Engineer: We have an antibody Fv designed against ketohydroxyglutarate aldolase from Pseudonocardia.

Target: MSTTGRLLVSVADGHVADDVARACAAAGLQVEKVLTGVGVVVGTCDDPDALRGVTGVAAVEPDREVHLDRDQPGPA

Starting design: VH: QVQLVQSGAEVKKPGASVKVSCKAFGYTFTTGVIHWVRQAPGQGLEWVGWIHPLSGRTNYAQKFQGRVTMTRDTSISTAYMELSRLRSDDTAVYYCARHHLTEGSVDIWGQGTMVTVSS VL: DIQMTQSPSSVSASVGDRVTIACRASESVEDELNWYQQRPGKAPQLLIYAASSLQSGVPSRFSGSGSGTDFTLTINSLQPEDFATYYCQQLRYPPFTFGGGTKLEIK

Structure prediction before any mutation:
Amino acid sequence: MSTTGRLLVSVADGHVADDVARACAAAGLQVEKVLTGVGVVVGTCDDPDALRGVTGVAAVEPDREVHLDRDQPGPA
Amino acid sequence: QVQLVQSGAEVKKPGASVKVSCKAFGYTFTTGVIHWVRQAPGQGLEWVGWIHPLSGRTNYAQKFQGRVTMTRDTSISTAYMELSRLRSDDTAVYYCARHHLTEGSVDIWGQGTMVTVSS
Amino acid sequence: DIQMTQSPSSVSASVGDRVTIACRASESVEDELNWYQQRPGKAPQLLIYAASSLQSGVPSRFSGSGSGTDFTLTINSLQPEDFATYYCQQLRYPPFTFGGGTKLEIK
Repeated sequence: MSTTGRLLVSVADGHVADDVARACAAAGLQVEKVLTGVGVVVGTCDDPDALRGVTGVAAVEPDREVHLDRDQPGPA
Repeated sequence: QVQLVQSGAEVKKPGASVKVSCKAFGYTFTTGVIHWVRQAPGQGLEWVGWIHPLSGRTNYAQKFQGRVTMTRDTSISTAYMELSRLRSDDTAVYYCARHHLTEGSVDIWGQGTMVTVSS
Repeated sequence: DIQMTQSPSSVSASVGDRVTIACRASESVEDELNWYQQRPGKAPQLLIYAASSLQSGVPSRFSGSGSGTDFTLTINSLQPEDFATYYCQQLRYPPFTFGGGTKLEIK
């Protein structure tokens, strides 16, 4: 399945994917791929919240392997 | 199993709009870009655009700019394509397809939705 | 826009033949090229992604090669189920254009 901790970082309109990838790397992202045509940077990061503050980042989503724990009701 | 299931065939008059849905099963909807591709009868494949379900960002082929709107509802894992001001040459089968971002493949296609535009 | 020129537009061949289909991009798409098979009345099915990577479940008689602007799909030892239309698609720069298709017919 998916690698644990892998993230999909969406590049905001009007930003260059390579520049956003570089900025995310400076914020702690280990970049694995830059998908220029769909505006996505793939990588891993210990602190995903740090990426959400990076200029040009529209969204950060865990890879599909990361799911809510179904045995835990609601946010604690 | 991973699949995309599209809404049923539509018959429309010129000038109307159509909205096609594409519901995802078996994977986390927000991790794959959804492409829309159409095929007129007896013709080749034509890329319409993509939507990223997490951010809602879109990219449209210039030919459709101003007439197409792609949206999604992440709570029901569904992408939508709406095409307005329909003409007879919009008659086509419309497909949605998942771009598997970590593998880089466009591997899962919906069954297609026939949209017929006739007076 | 990157134009994808696919040749031939149609080919007649017999079961057991080897067929080669070409796809040329108007500018480099690196290895970001997919090949699809489409049977009449069906959705396209991915055969090859990233120019040469065989999709899971696709028979090994299919292979892809090339990079940059010139790409080839090869089908070794055609089977009856291979008579279909084949499309290439570049995925480097939007719009993600397709080739015009190659119809493979039984001789």

How does it sit?

Analyst: The structures and binding effects here are all computed, not measured. HC and LC mark the binder's heavy and light chains, each numbered sequentially.

HC Leu101 rests on a hydrophobic patch formed by target Leu8, Leu35 and Val40. HC Val33, HC Trp50, LC Pro94 and LC Phe96 gather around the target's Gly37 and Val38 loop. Polar links join HC Thr30 to target Glu61, HC His52 to target Ser10, and HC Arg57 to target Val11 and Asp13. This is our first reference, the design to beat.

Engineer: If we swap in HC Arg98Tyr/Thr102Asp, does the binder hold on any differently?

Analyst: Yes, its predicted hold weakens, so the reference stays. HC Arg98 has no steady target contact, while HC Thr102 lies against target Arg6 and Asp63. An aspartate might repel Asp63, but the variant cannot be placed reliably, and either change could be responsible.

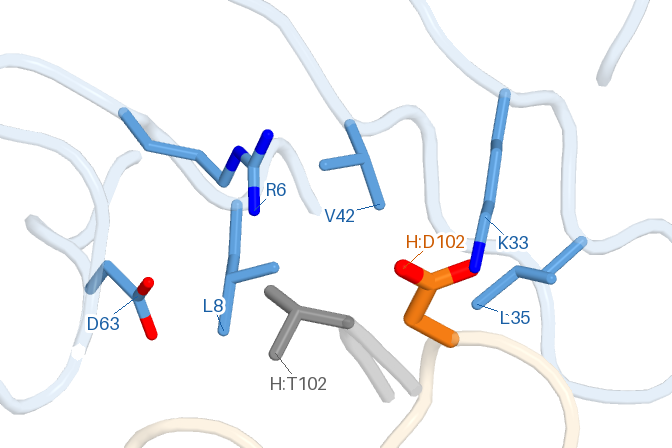
HC Thr102Asp overlaid on the earlier pose near target Arg6 and Asp63, with the old side chain gray, the new orange and target residues blue. Dashes in these pictures mark polar contacts in a single prediction; the discussion ignores those that don't recur across predictions.

Engineer: If HC His52Leu were adopted, would it be worth keeping?

Analyst: Not especially; predicted binding barely changes, and the reference stands. The hydrogen bond to target Ser10 gives way to contact with target Val40, the pose shifts, and HC Leu54 reaches target Leu8. Hydrophobic contact may offset the lost bond.

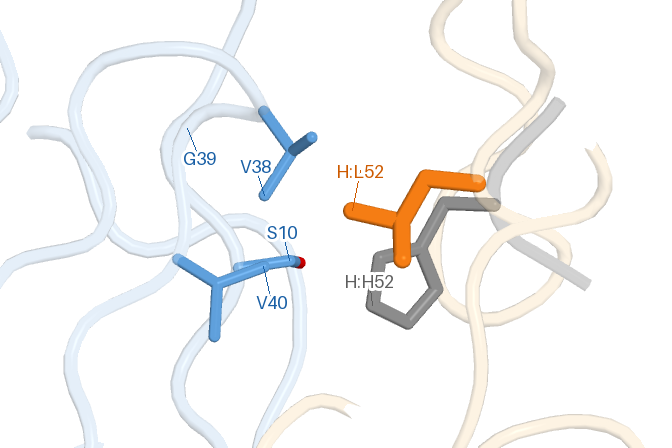
HC His52Leu beside target Ser10 and Val40.

Engineer: Evaluate HC His52Asn: better binder, worse, or equivalent?

Analyst: A better binder, by prediction, and the new reference. Both histidine and asparagine hydrogen-bond to target Ser10, so the contacts alone don't explain the gain. The smaller amide may make that bond with better geometry.

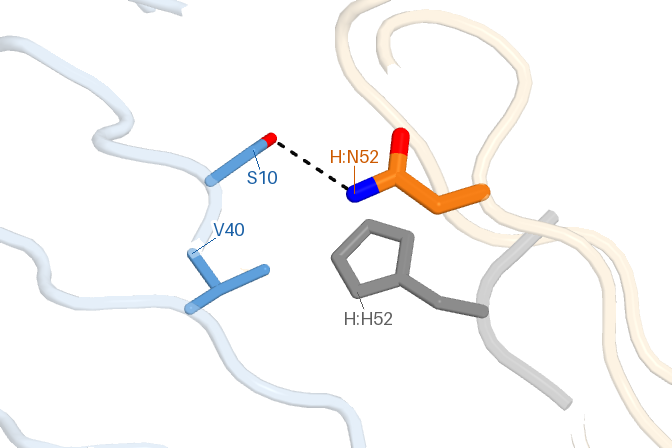
HC His52Asn beside target Ser10 and Val40.

Engineer: Classify binding with LC Leu91Thr/Phe96His as increased, decreased, or unchanged.

Analyst: Increased in the predictions, so both carry forward. LC Phe96 lies against target Gly37 and Val38; histidine keeps the Gly37 contact and hydrogen-bonds to its backbone. Glycine has no side chain, which leaves its backbone accessible to polar partners. LC Thr91 grazes that glycine, where leucine had no steady contact. LC Arg92 also gains a backbone-to-backbone bond with it, and HC His99 meets target Val38. Neither change can be credited alone.

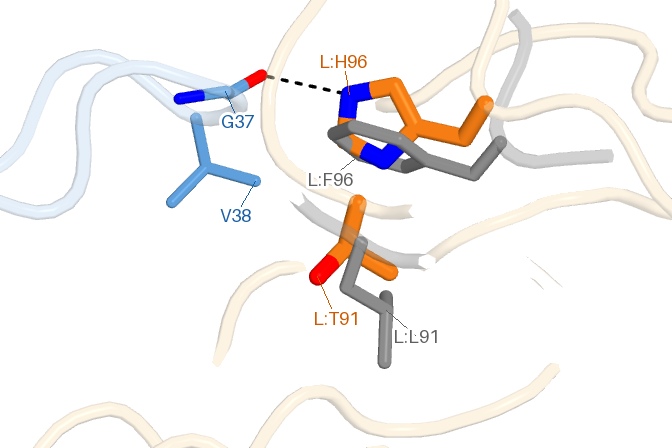
LC Leu91Thr/Phe96His with target Gly37 and Val38.

Engineer: Tell me whether LC Thr91Ala binds better or worse than the reference.

Analyst: Worse, as modelled, so threonine stays. Both residues only graze target Gly37, leaving the loss unexplained by contacts. Threonine might help shape its own loop.

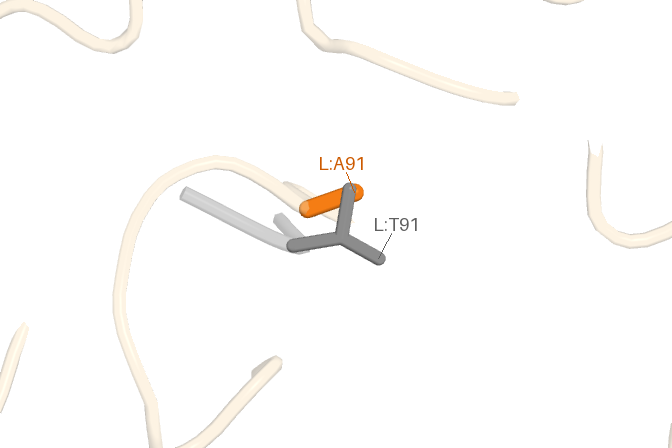
LC Thr91Ala, with no target residue near enough to draw.

Engineer: How would HC Gly104Asn change engagement with the target?

Analyst: It greatly strengthens predicted engagement and becomes the reference. Glycine only brushes target Lys33, whereas asparagine settles against target Leu35. LC Arg92 also gains a backbone hydrogen bond to target Thr36. The added side chain plausibly fills space at the edge of the hydrophobic patch while remaining compatible with water.

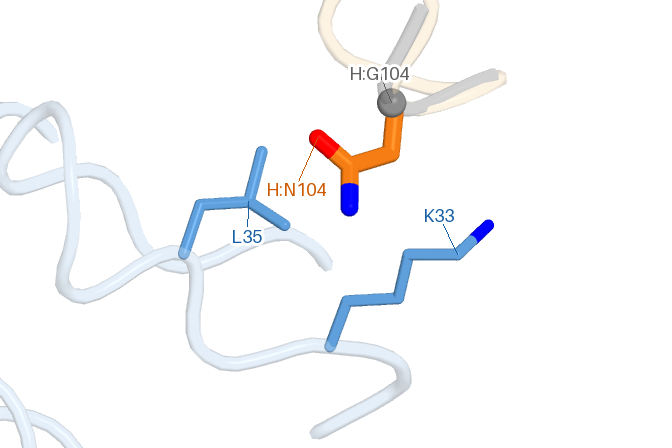
HC Gly104Asn beside target Lys33 and Leu35.

Engineer: If we swap in HC Tyr27Asn/Thr31Ser, is the hold any different?

Analyst: Yes, it is predicted to loosen, so neither is kept. HC position 27 skims the target with either residue. HC Thr31 rests against target Leu8, but serine only brushes it and target residues 63 to 65. HC Thr30 also loses its bond to target Glu61. Threonine's methyl group may matter, though the pair doesn't isolate it.

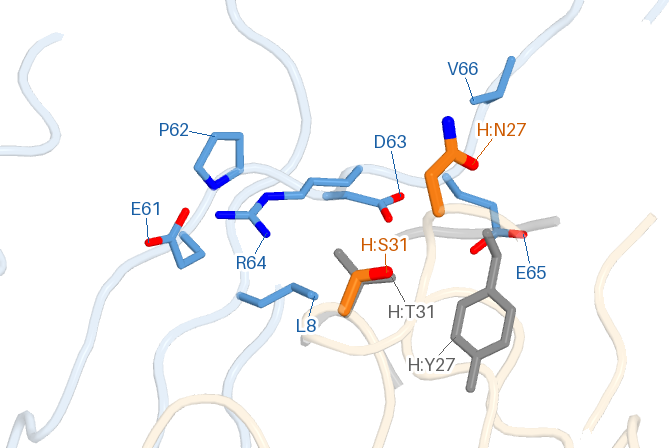
HC Tyr27Asn/Thr31Ser near target Leu8, Glu61, Arg64 and Val66.

Engineer: Would HC Ser55Thr/LC Pro94Gly be worth keeping?

Analyst: Yes, computed binding improves, making this the reference. HC Thr55 retains serine's light touches on target Ser10 and Ala58 and adds one on Ala59. LC Gly94 gives up proline's contact with target Gly37. That hardly explains a gain; a snugger threonine or a more flexible LC loop could contribute.

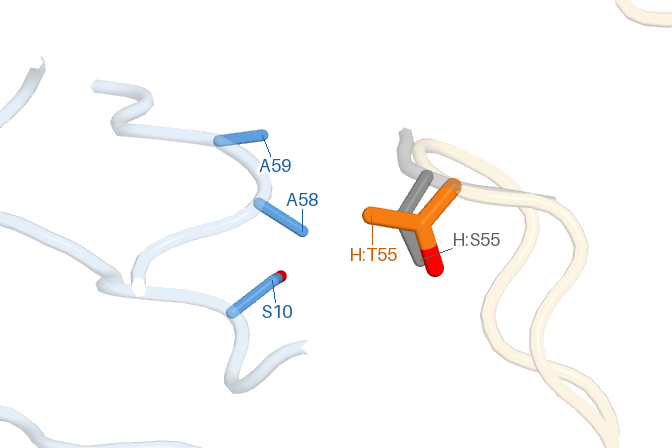
HC Ser55Thr near target Ser10, Ala58 and Ala59.

Engineer: Evaluate LC Tyr93Arg: better, worse, or equivalent?

Analyst: Equivalent in prediction, so tyrosine remains. Either residue only skims target Gly37, which may be why such different chemistry is tolerated. HC Phe25 loses contacts the reference makes with target Gly74 and Pro75, without evident net cost.

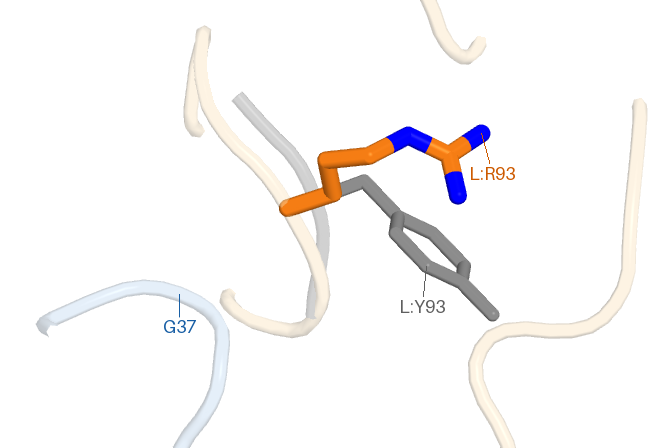
LC Tyr93Arg near target Gly37.

Engineer: Classify the effect of HC Arg98Leu/Leu101Phe on binding.

Analyst: Sharply decreased, as computed; the reference holds. HC position 98 has no steady target contact either way. HC Phe101 keeps leucine's partners and adds target Val38 and a backbone bond to target Lys33. Other hydrogen bonds appear too, but HC Thr30 loses target Glu61, and HC Phe25 leaves target Gly74 and Pro75. The ring may be too bulky, or the arginine may support its loop from within. New contacts need not mean a better design.

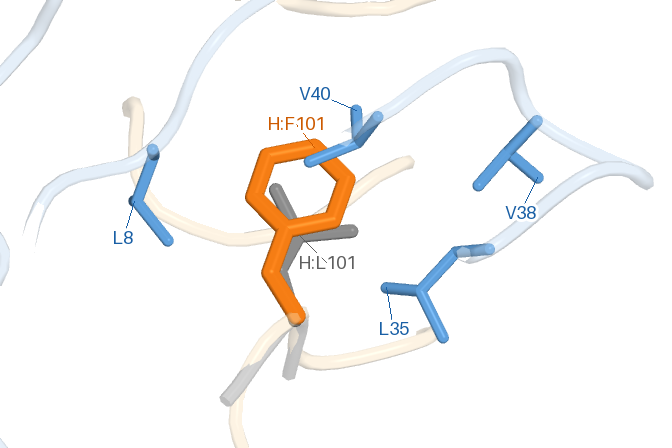
HC Leu101Phe among target Leu8, Leu35, Val38 and Val40.

Engineer: Does HC Asn104Phe leave binding better or worse than the reference?

Analyst: Worse by prediction, so asparagine stays. Both contact target Lys33 and Leu35, and the ring also reaches Val42. LC Asp31 gains a salt bridge to target Lys33, while the backbone bond of HC Thr102 moves from that lysine to target Arg6. I infer that the bulk pushes the loop into a less favorable arrangement.

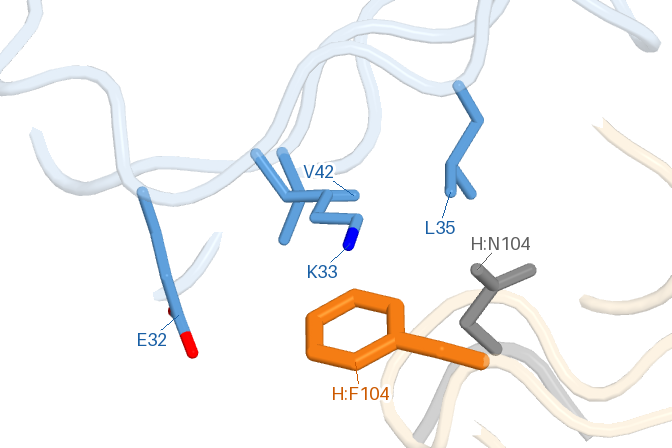
HC Asn104Phe beside target Lys33, Leu35 and Val42.

Engineer: How would HC Arg57Gln change engagement?

Analyst: It leaves modelled engagement about the same, and arginine is retained. Glutamine keeps the bond to target Val11's backbone, loses contact with target Ala12, and replaces the salt bridge to target Asp13 with a hydrogen bond. A long hydrogen-bond donor seems sufficient, even without charge.

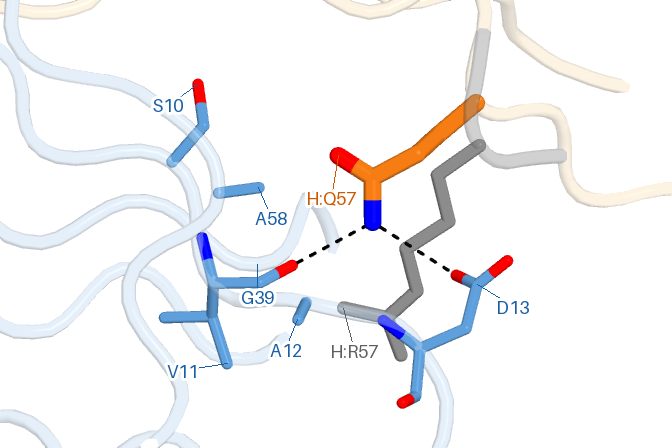
HC Arg57Gln beside target Val11, Ala12 and Asp13.

Engineer: If we swap in HC Trp50Tyr/Asn104Ile, does it hold differently?

Analyst: Yes, the predicted hold is far weaker, and both are dropped. HC Tyr50 keeps target Val38 but loses tryptophan's contact with target Gly37 and the bond to its backbone. Tyrosine's hydroxyl probably cannot stand in for the indole NH. HC Ile104 keeps asparagine's partners, yet target Lys33 again loses its bond with HC Thr102 and pairs with LC Asp31. Either change could contribute.

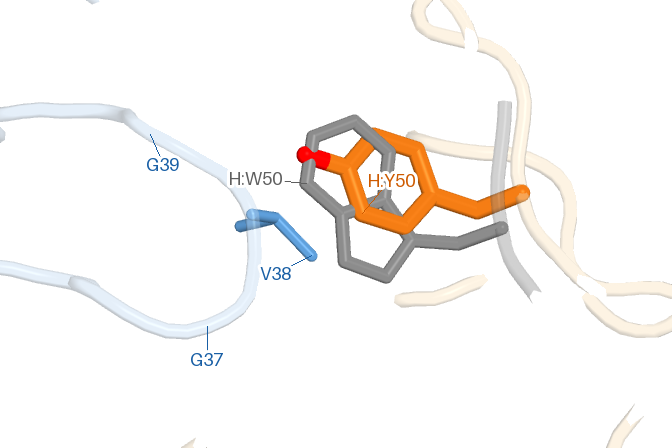
HC Trp50Tyr beside target Gly37, Val38 and Gly39.

Engineer: If HC Thr30Asn were adopted, would it be worth keeping?

Analyst: Not especially; expected binding barely moves, so threonine stays. Its hydrogen bond to target Glu61 fades to a glancing touch, and HC Phe25 loses target Pro75. That bond appears dispensable, so losing it probably doesn't explain the earlier declines by itself.

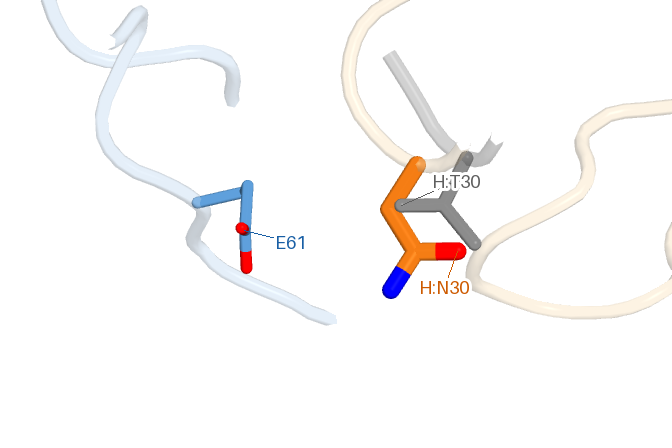
HC Thr30Asn near target Glu61.

Engineer: Evaluate HC Trp50Met/Leu101Val: better, worse, or equivalent?

Analyst: A worse binder in the predictions, leaving the reference unchanged. HC Met50 contacts target Val38 but has no side-chain donor for target Gly37. The shorter HC Val101 keeps target Leu8 and Leu35 but misses Val40. HC Phe25 and HC Arg57 also lose contacts. Both changes thin the interface, and their shares can't be separated.

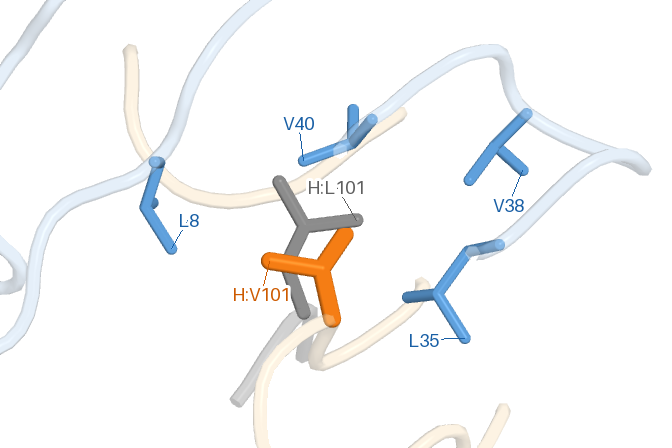
HC Leu101Val among target Leu8, Leu35 and Val40.

Engineer: Which design is best overall?

Analyst: The one carrying HC His52Asn/Ser55Thr/Gly104Asn and LC Leu91Thr/Pro94Gly/Phe96His. It is predicted to bind far better than the start, with a confidently modelled interface.

Final design: VH: QVQLVQSGAEVKKPGASVKVSCKAFGYTFTTGVIHWVRQAPGQGLEWVGWINPLTGRTNYAQKFQGRVTMTRDTSISTAYMELSRLRSDDTAVYYCARHHLTENSVDIWGQGTMVTVSS VL: DIQMTQSPSSVSASVGDRVTIACRASESVEDELNWYQQRPGKAPQLLIYAASSLQSGVPSRFSGSGSGTDFTLTINSLQPEDFATYYCQQTRYGPHTFGGGTKLEIK

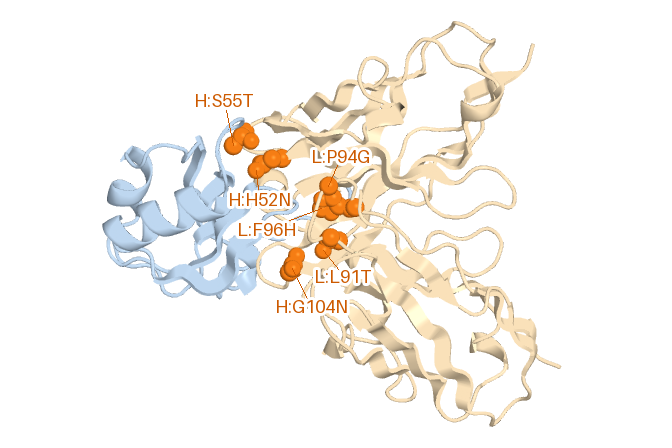
The final complex, with the target pale blue, the binder pale orange and side chains that differ from the start as orange spheres.

Engineer: What does this target want from a binder?

Analyst: The predictions favor hydrogen-bond donors for target Gly37's backbone, supplied by HC Trp50 and LC His96, and a medium hydrophobic side chain, HC Leu101, on target Leu8, Leu35 and Val40. Those preferences rest on paired changes, as does the one for HC Thr55 with LC Gly94.

Single changes support compact amides at HC 52, facing target Ser10, and at HC 104, against target Lys33 and Leu35, plus threonine over alanine at LC 91. HC 30, HC 57 and LC 93 tolerate the alternatives tried.

The predictions discourage bulky hydrophobic residues at HC 104. Less certainly, they disfavor resizing HC Leu101, replacing HC Trp50 or HC Arg98, and trimming HC Tyr27 and HC Thr31 together.